# Reading an antibody interface with the protease TraF

The target, the type IV secretory pathway protease TraF from Bradyrhizobium: MLASFAAGTPLVIYNASGSAPLGFYYLAQRLPGKGELAVLRPTPAIELLLVAHDIMPVPVPLLKQVAATPSEEVCRSKEPPGTISVNGQVLAEVQATDRAGRPLPAWDGCVHLVDGEYFLLQPHPFSFDSRYFGPILRCDILGVAFPIWTWNPDG

The starting antibody Fv: VH: EVQLVESGGGLVQPGRSLRLSCTTSGFTFSNNFMSWFRQAPGKGLEWVGFISIESDGATAEYAAFVKGRFTISRDDSRSIAYLQMTSLKPEDTAVYYCSRIDVRYRDIEYWGQGTLVTVSS VL: DILMTQTPLSLSVTPGQPASISCKSSQSLEYLGGYQYLYWYLQKPGQSPQLLIYEGSKRASGVPERFSGSGSGTDFTLKIRRVEAEDVGVYYCMQDQRKTATFGQGTKVEIK

This is the structural model for those sequences.
């Protein structure tokens, strides 16, 4: 079920994406802290990327963990393999292409997150998150997701 | 105070049907997933199934040993959850408990006191 | 089907002494981010079950600090630092990794 496109903000959301546990989550209407699961409303640009890379039907909210908050520095390295670091600590690798060999969005260098900016990064190696589309604005965050009844994909 | 009271248990013959009710009070029923569990006399716990909230489509899931025979439903206007049991077997003999999972307070579970279902010739 | 095996099945404890209960699953209960699909319940004599631990190690609301859960993957442990008279009952582990849930066979804890 795709509750993200209904008018208003739903109390319970369903996650169908394997980058986080599948199933039912409570949506708390507040800004997320570091380490919490943010519920992202994709921007039109992100929606186009999701479709172009066969990731999710559009429009769908995304559940991604907050890896960095305002005042932190996030860097994406140029040299292969690409990496994401937060305050100098490497947290993830970046894929050059999706599973079909299509190039994924690239950026490089460092960004200092300002007020209202969040960097979202899941542990899943193929998660489509800020490692490709950069920081997310506060206004695109619906809230924080907390599991109610969840399960592993391919149970 | 939060209350869950199961009712509708009793002695039934194999192959027959029975509907259990879980009457609730003291919380906002519409914000709660409802689960059913059972415990055969002198045995351990088994999960039966759950039902999600109406705003999320009231989706239900079941344990394999009851799937196709049991149906969970909810009546939010009365704050009651139901377990409809059909094609009952002796191995369905158990105390049946309902439980709630508040969508906002995931670290809290409340259970009813149970109702005994005995399936015997 | 994920099989949940508890040991021991029965445990007699002197008040004030520690207790430890093991739960092993036939498959890993871990998912991304270290999430553990493992719960502990206590059923006191004559009462309905109550949740003690969720996500492998998080105490449910109102559960005393003497209870702790640990472990990951297939091996989990419930510990009671100092057993009290009110802690008697049957302890169950449960998993819900595959959308459906199964329990261990239970561990009866008694005061000697």
């Amino acid at each position: 079920m795709l509750a993200s496109f209904a008018a208003g903000t739903p109390l319970v959301i369903y996650n169908a994406s394997g980058s986080a546990p599948l199933g039912f989550y409570y949506l708390a209407q507040r800004l997320p802290g570091k380490g919490e699961l943010a519920v992202l409303r994709p921007t039109p640009a992100i929606e186009l990327l999701l479709v172009a890379h066969d990731i999710m039907p559009v429009p769908v909210p995304l559940l991604k963990q907050v890896a960095a908050t305002p005042s932190e520095e996030v860097c994406r390295s140029k040299e292969p393999p690409g990496t994401i670091s937060v305050n100098g600590q490497v947290l993830a690798e970046v894929q050059a292409t999706d599973r079909a060999g299509r190039p994924l969005p690239a950026w490089d260098g460092c960004v200092h997150l300002v007020d209202g900016e969040y960097f979202l990064l899941q542990p899943h190696p193929f998660s489509f998150d800020s490692r490709y589309f950069g920081p997310i604005l506060r206004c695109d965050i619906l809230g924080v997701a907390f599991p109610i009844w969840t399960w592993n994909p391919d149970g | 105070e939060v209350q869950l009271v199961e009712s509708g248990g009793g002695l039934v013959q194999p192959g027959r049907s029975l509907r259990l009710s879980c009457t609730t009070s003291g919380f906002t029923f519409s914000n709660n997933f409802m689960s059913w569990f059972r415990q055969a006399p002198g045995k351990g716990l088994e999960w039966v199934g759950f039902i999600s909230i109406e705003s999320d489509g009231a989706t239900a899931e079941y344990a394999a040993f009851v799937k196709g025979r049991f149906t969970i439903s909810r009546d939010d206007s009365r704050s009651i959850a139901y377990l409809q049991m059909t094609s009952l077997k002796p191995e369905d003999t158990a105390v049946y408990y309902c439980s709630r999972i508040d969508v906002r307070y995931r670290d809290i579970e409340y259970w009813g006191q149970g109702t005994l279902v005995t399936v015997s010739s | 089907d994920i099989l949940m095996t508890q040991t021991p099945l029965s445990l007699s404890v002197t008040p004030g002494q520690p207790a430890s209960i093991s739960c092993k699953s036939s498959q890993s209960l871990e998912y991304l981010g270290g999430y553990q699909y493992l719960y502990w319940y206590l059923q006191k004599p004559g009462q309905s079950p109550q949740l003690l631990i969720y996500e492998g190690s998080k105490r449910a609301s109102g559960v005393p600090e003497r209870f702790s859960g640990s472990g990951s993957g297939t091996d989990f442990t419930l510990k009671i630092r100092r057993v009290e008279a009110e802690d008697v009952g049957v302890y169950y582990c449960m998993q819900d990794q595959r959308k459906t849930a199964t329990f261990g066979q239970g561990t009866k804890v008694e005061i000697k």

The site combines strands and loops of TraF. VH covers a hydrophobic patch that includes L11, V12, F24, Y26, I148 and W149, while VL meets the loops around G18 to P21, H124, and W151 to G155. Antibody residues carry a VH or VL label, and unlabelled residues belong to the target. Numbering is sequential along each chain.

All structures and binding outcomes here are computed, with nothing measured in the lab. Each candidate is built on, and compared with, the best design so far, called the baseline.

## The CDR1 loops and their neighbours

What happens when VL Y31T replaces a ring in CDR-L1 with a short side chain?

Prediction: Computed binding goes down, and the starting design remains the baseline. The tyrosine hydrogen-bonds to the G18 backbone and rests against P21, N152 and P153. Threonine probably cannot span these loops, but the candidate cannot be placed reliably, so its contacts are unknown.

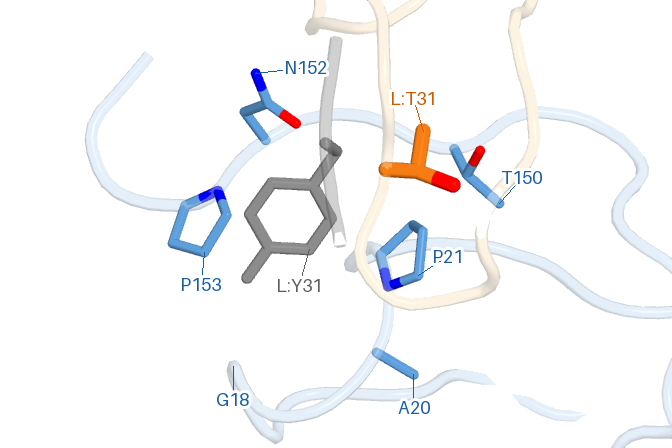
VL Y31T, overlaid on the earlier pose, with the old side chain gray, the new one orange, and target residues including G18, P21, N152 and P153 blue. The close-ups each come from a single predicted structure, whose polar contacts are dashed; the text counts only contacts that most of the models share.

What does the extra methyl group of VH S35T do?

Prediction: Predicted affinity is higher, and the mutation joins the baseline. Serine only grazes W149, and threonine has no persistent target contact. However, VL D96 and VL A101 now lie against W149, which suggests an indirect effect on how the antibody fits around that tryptophan.

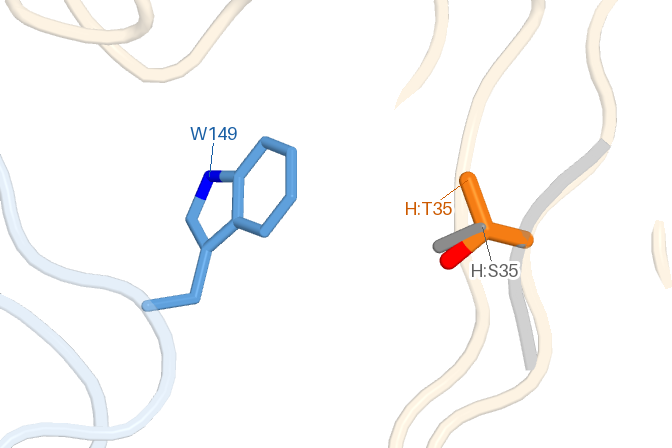
VH S35T beside the target's W149.

How does VL Y37F, which removes a hydroxyl, fare?

Prediction: Computed binding goes up, so phenylalanine is carried forward. In the baseline, tyrosine sits against T150 and W151. Phenylalanine keeps both and adds P21 and N152. A ring with no polar tip to accommodate may settle more closely between these loops.

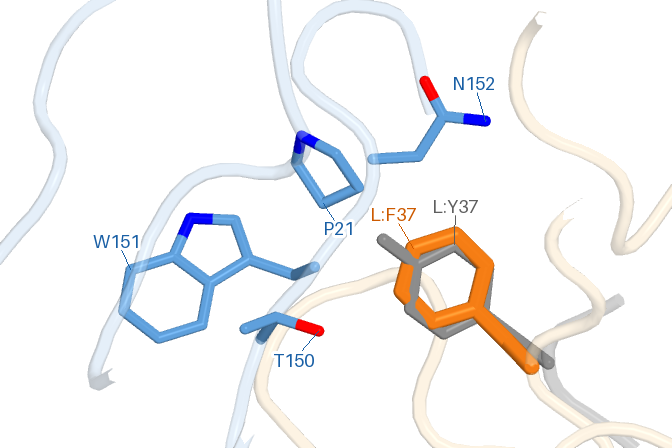
VL Y37F among P21, T150, W151 and N152.

What comes of VH N31D + VL Q97S?

Prediction: The pair has higher predicted affinity and becomes the baseline. VH D31 leans on L11, where the asparagine had no lasting contact. VL S97 keeps the backbone-to-backbone hydrogen bond with N152 but gives up glutamine's additional bond and packing there. The long side chain therefore seems dispensable, although neither mutation can be credited alone.

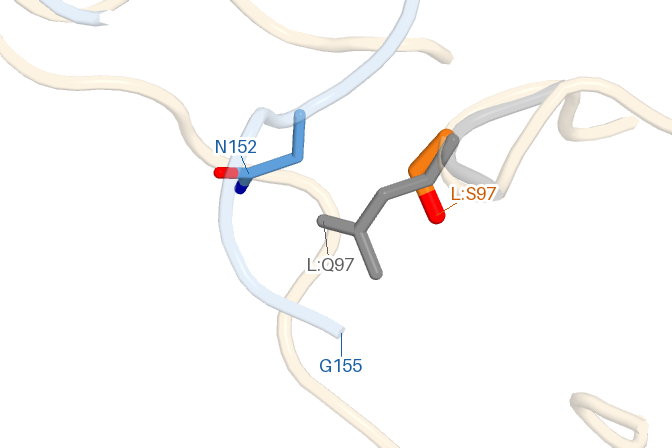
VL Q97S with N152 and G155.

Does removing a charge with VL E30Q matter?

Prediction: Computed binding is about the same, and the baseline keeps glutamate. Both residues hydrogen-bond to N152 through their own backbone, which may explain why the charge matters little. VL Y35 picks up a contact with P147, without evident benefit.

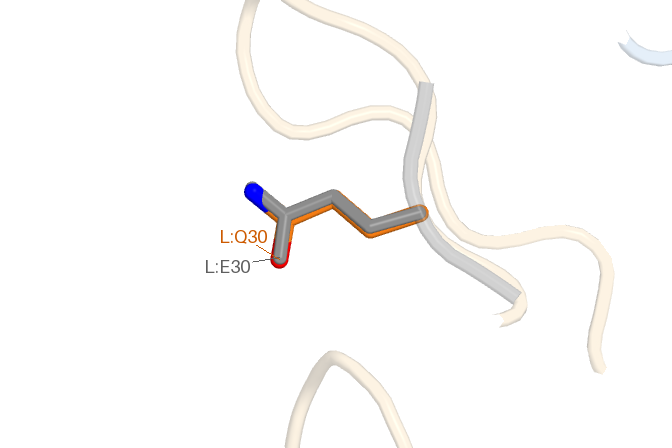
VL E30Q, with no target residue near enough to draw.

## CDR-H2 at V12 and F24

What is the effect of VH D56T + VL L29V?

Prediction: Predicted affinity is higher, and both mutations are kept. VH T56 touches V12 and F24 just as aspartate did, and an uncharged side chain with a methyl group plausibly suits that greasy surface better. VL position 29 has no stable target contact before or after, but could influence its loop's shape. Elsewhere, VH R104 gains L11 and VL Y35 gains P147, while VH T59 leaves F24. Either mutation could be responsible.

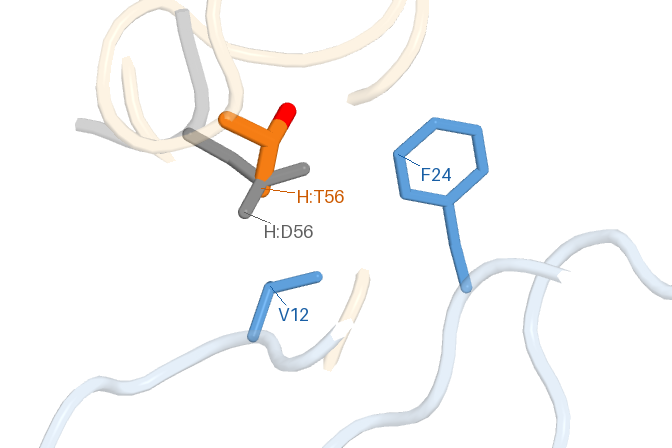
VH D56T next to V12 and F24.

## Around P21 and the P147 to P153 segment

How does the interface respond to VL Y31L + VL F37Y?

Prediction: Computed binding goes down sharply, and the baseline stands. In the baseline, VL Y31 hydrogen-bonds to the backbone of G18, S19 and A20 and lies against A20, P21 and P153. Leucine merely brushes T150 and N152. The restored VL Y37 trades phenylalanine's contacts for P147 and a hydrogen bond to T150. Neighbouring VL E30 and VL L32 lose their hold on N152 and H124, respectively, suggesting that much of CDR-L1 sits differently.

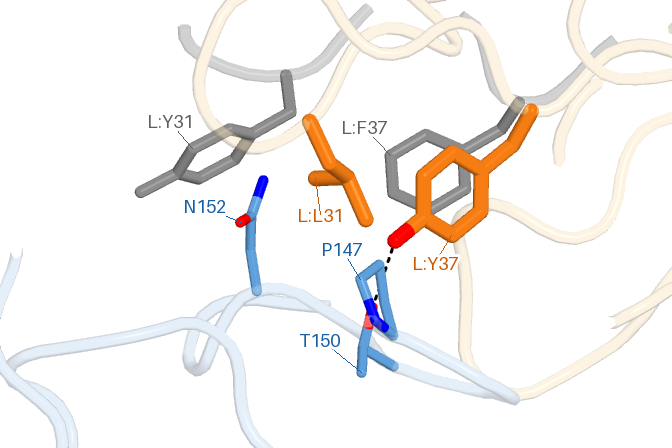
VL Y31L + VL F37Y near P147, T150 and N152, with the old binder overlaid on the new pose.

What about VH R106K + VL G33V?

Prediction: Predicted affinity is lower, so neither is kept. Arginine contacts I148 and hydrogen-bonds to its backbone, whereas lysine, despite the same charge, only rests on P147. VL position 33 skims P123 either way. VL Y35 gains P21 and a bond to Q122, but VL E30 loses its bond to N152, and VL Y31 those to S19 and A20. The cost could come from either chain.

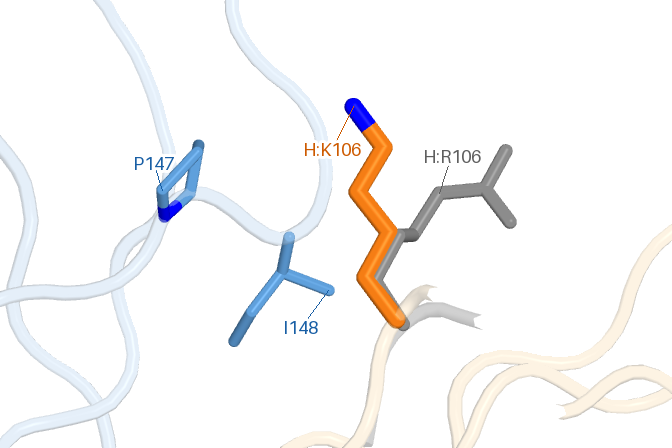
VH R106K alongside P147 and I148.

What does VL G33S do on its own?

Prediction: There is little change in computed binding, and glycine stays. Serine, like glycine, makes only glancing contact with P123. The loop apparently does not depend on glycine's special flexibility here, though this does not show that bulkier valine is harmless.

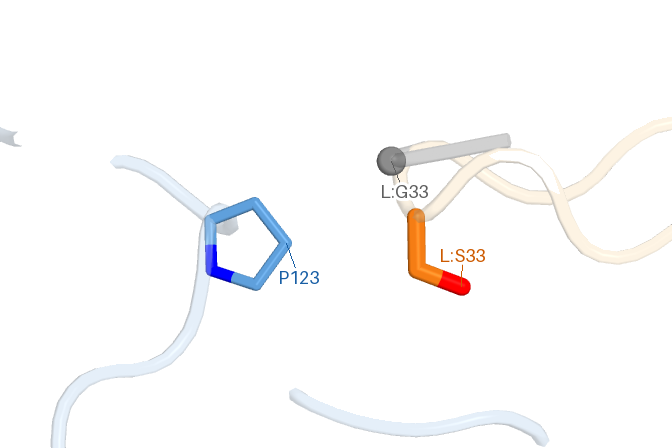
VL G33S near P123.

Where does VL Y35N + VL S97P lead?

Prediction: Predicted affinity is far lower, and the pair is dropped. Asparagine loses the tyrosine's contact with P147. Proline loses serine's backbone bond with N152 and only grazes T150, W151 and N152. It has no backbone NH and restricts the loop's shape, either of which could break that bond. The antibody also shifts on the target, and VL Y31 loses its bond to G18. The two mutations' shares cannot be separated.

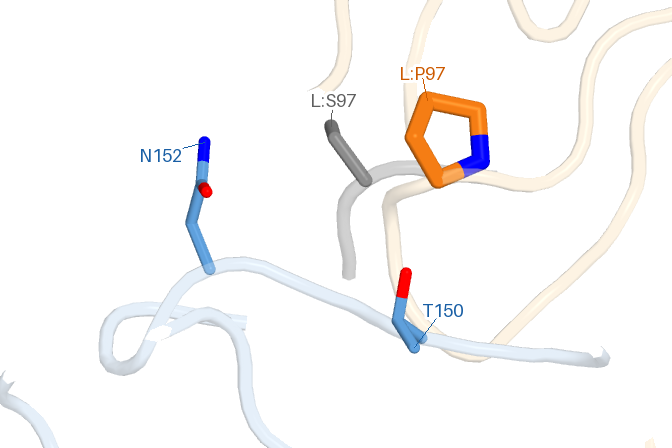
VL S97P with T150 and N152.

What follows when VL Y31F keeps the ring and removes the hydroxyl?

Prediction: Computed binding holds roughly level, and the baseline retains tyrosine. The hydrogen bonds to G18, S19 and A20 disappear, while phenylalanine nestles against S19, A20, P21 and P153. Taken with the threonine and leucine candidates, this suggests that the ring matters more than the bonds, which may only repay the cost of taking a hydroxyl out of water.

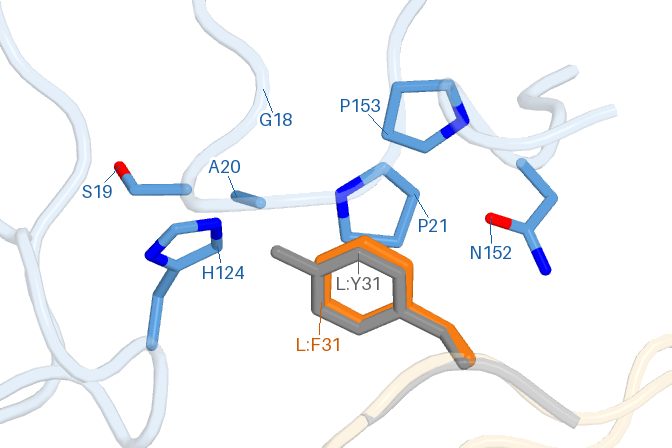
VL Y31F beside G18, S19, A20, P21 and P153.

How does VH T56S + VL F37I compare?

Prediction: This candidate has much lower predicted affinity and is set aside. VH S56 still touches V12 and F24. VL I37, however, barely reaches T150, where phenylalanine engaged P21, T150, W151 and N152. VL Y31 also loses its bonds to G18, S19 and A20. The contacts point to the missing ring as the likelier cause, though it is not tested alone.

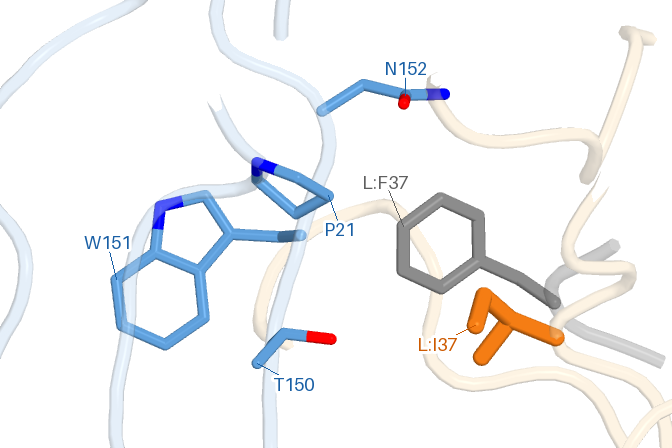
VL F37I among P21, T150, W151 and N152.

And VH D31E + VL F37M?

Prediction: Computed binding goes down steeply, leaving the baseline as it is. VH E31 preserves the L11 contact. Methionine, like isoleucine, keeps just a faint touch on T150, and VL Y31 again loses its hydrogen bonds. Hydrophobicity alone seems insufficient at VL position 37, where a flat ring may both fill the space and support the neighbouring loop.

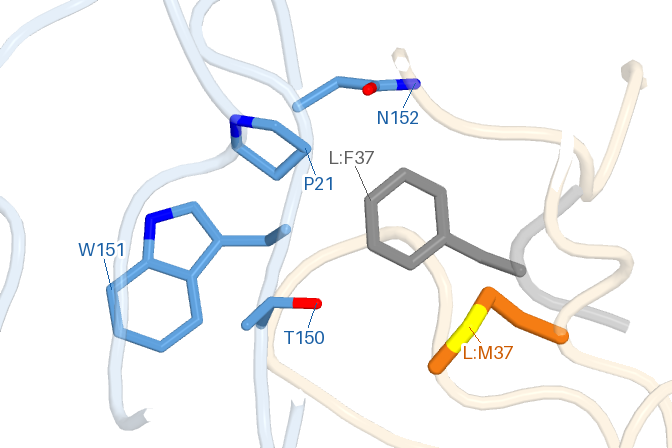
VL F37M with P21, T150, W151 and N152.

## CDR-H3 at L11, V12 and I148

What does one more carbon do in VH V103L?

Prediction: Predicted affinity is far lower, so valine stays. Valine fits among L11, V12 and I148, whereas leucine leaves them for P10 and Y26. Its neighbour VH R104 also loses L11. The likely reading is a snug hydrophobic hollow that the longer side chain cannot occupy in the same way.

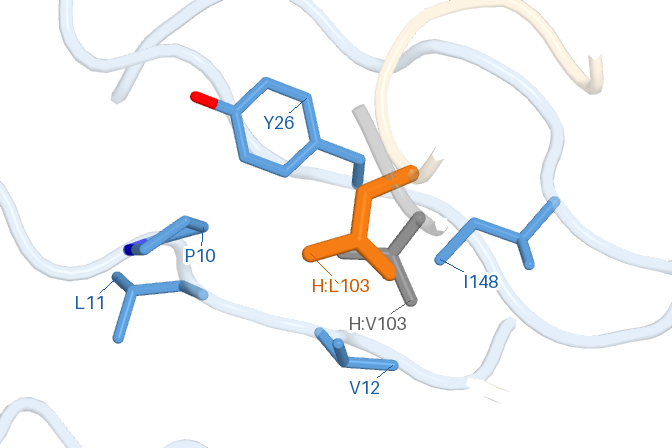
VH V103L amid P10, L11, V12, Y26 and I148.

What happens with VH V103I + VH R106H?

Prediction: Computed binding goes down by a wide margin, and neither mutation is adopted. Isoleucine holds V12 and I148 but exchanges L11 for Y26. Histidine touches I148 without arginine's backbone hydrogen bond. VH D31 and VH R104 both lose L11, and VL Y35 loses P147. Crowding at VH position 103 would fit the leucine result, but the lost bond may contribute too.

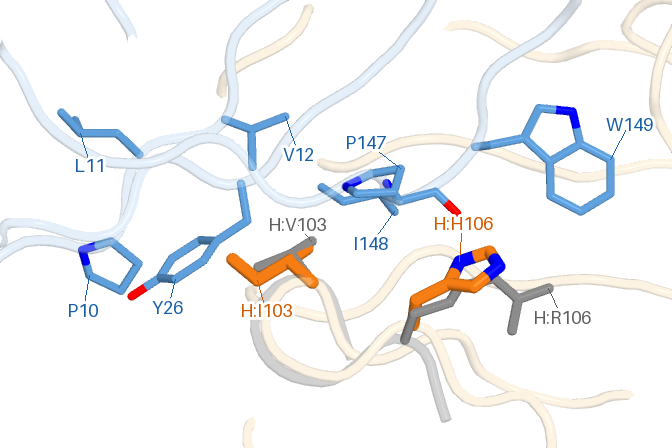
VH V103I + VH R106H with L11, V12, Y26, P147 and I148.

## The whole interface

The best design carries VH N31D + VH S35T + VH D56T + VL L29V + VL Y37F + VL Q97S. Its predicted affinity is far higher than the starting design's, and its interface is modelled with confidence.

Its sequence: VH: EVQLVESGGGLVQPGRSLRLSCTTSGFTFSDNFMTWFRQAPGKGLEWVGFISIESTGATAEYAAFVKGRFTISRDDSRSIAYLQMTSLKPEDTAVYYCSRIDVRYRDIEYWGQGTLVTVSS VL: DILMTQTPLSLSVTPGQPASISCKSSQSVEYLGGYQFLYWYLQKPGQSPQLLIYEGSKRASGVPERFSGSGSGTDFTLKIRRVEAEDVGVYYCMQDSRKTATFGQGTKVEIK

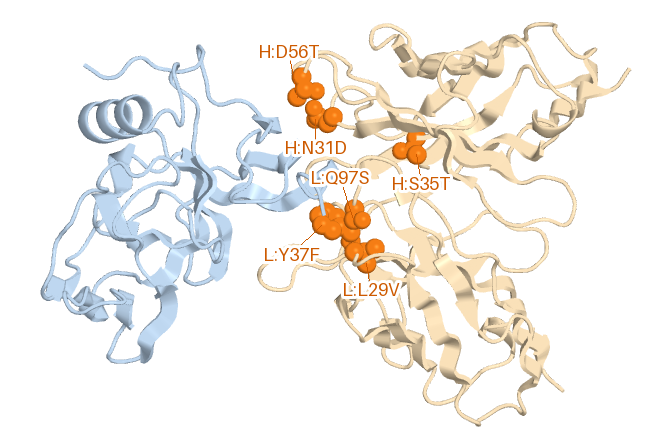
The final complex, with TraF pale blue, the antibody pale orange, and side chains that differ from the start as orange spheres.

On TraF's strands, the predictions favor close hydrophobic cover. VH F33, VH W47, VH F50 and VH I101 surround W149, though none is varied here. Valine is preferred at VH 103, against L11, V12 and I148, and threonine at VH 35 appears to help indirectly. Threonine at VH 56 and arginine at VH 106 also look suitable, on the evidence of paired mutations.

On the loops, the predictions favor aromatic rings around P21: tyrosine or phenylalanine at VL 31, and phenylalanine at VL 37. A small residue serves at VL 97 when the backbone bond to N152 survives, while VL 30 and VL 33 tolerate mild changes.

The predictions argue against replacing either ring with a nonaromatic side chain, enlarging VH V103 and, less certainly, putting proline at VL 97 or removing the ring of VL Y35. On this surface, shape seems to count for so much that even a swap between similar hydrophobic residues can carry a large cost in predicted affinity.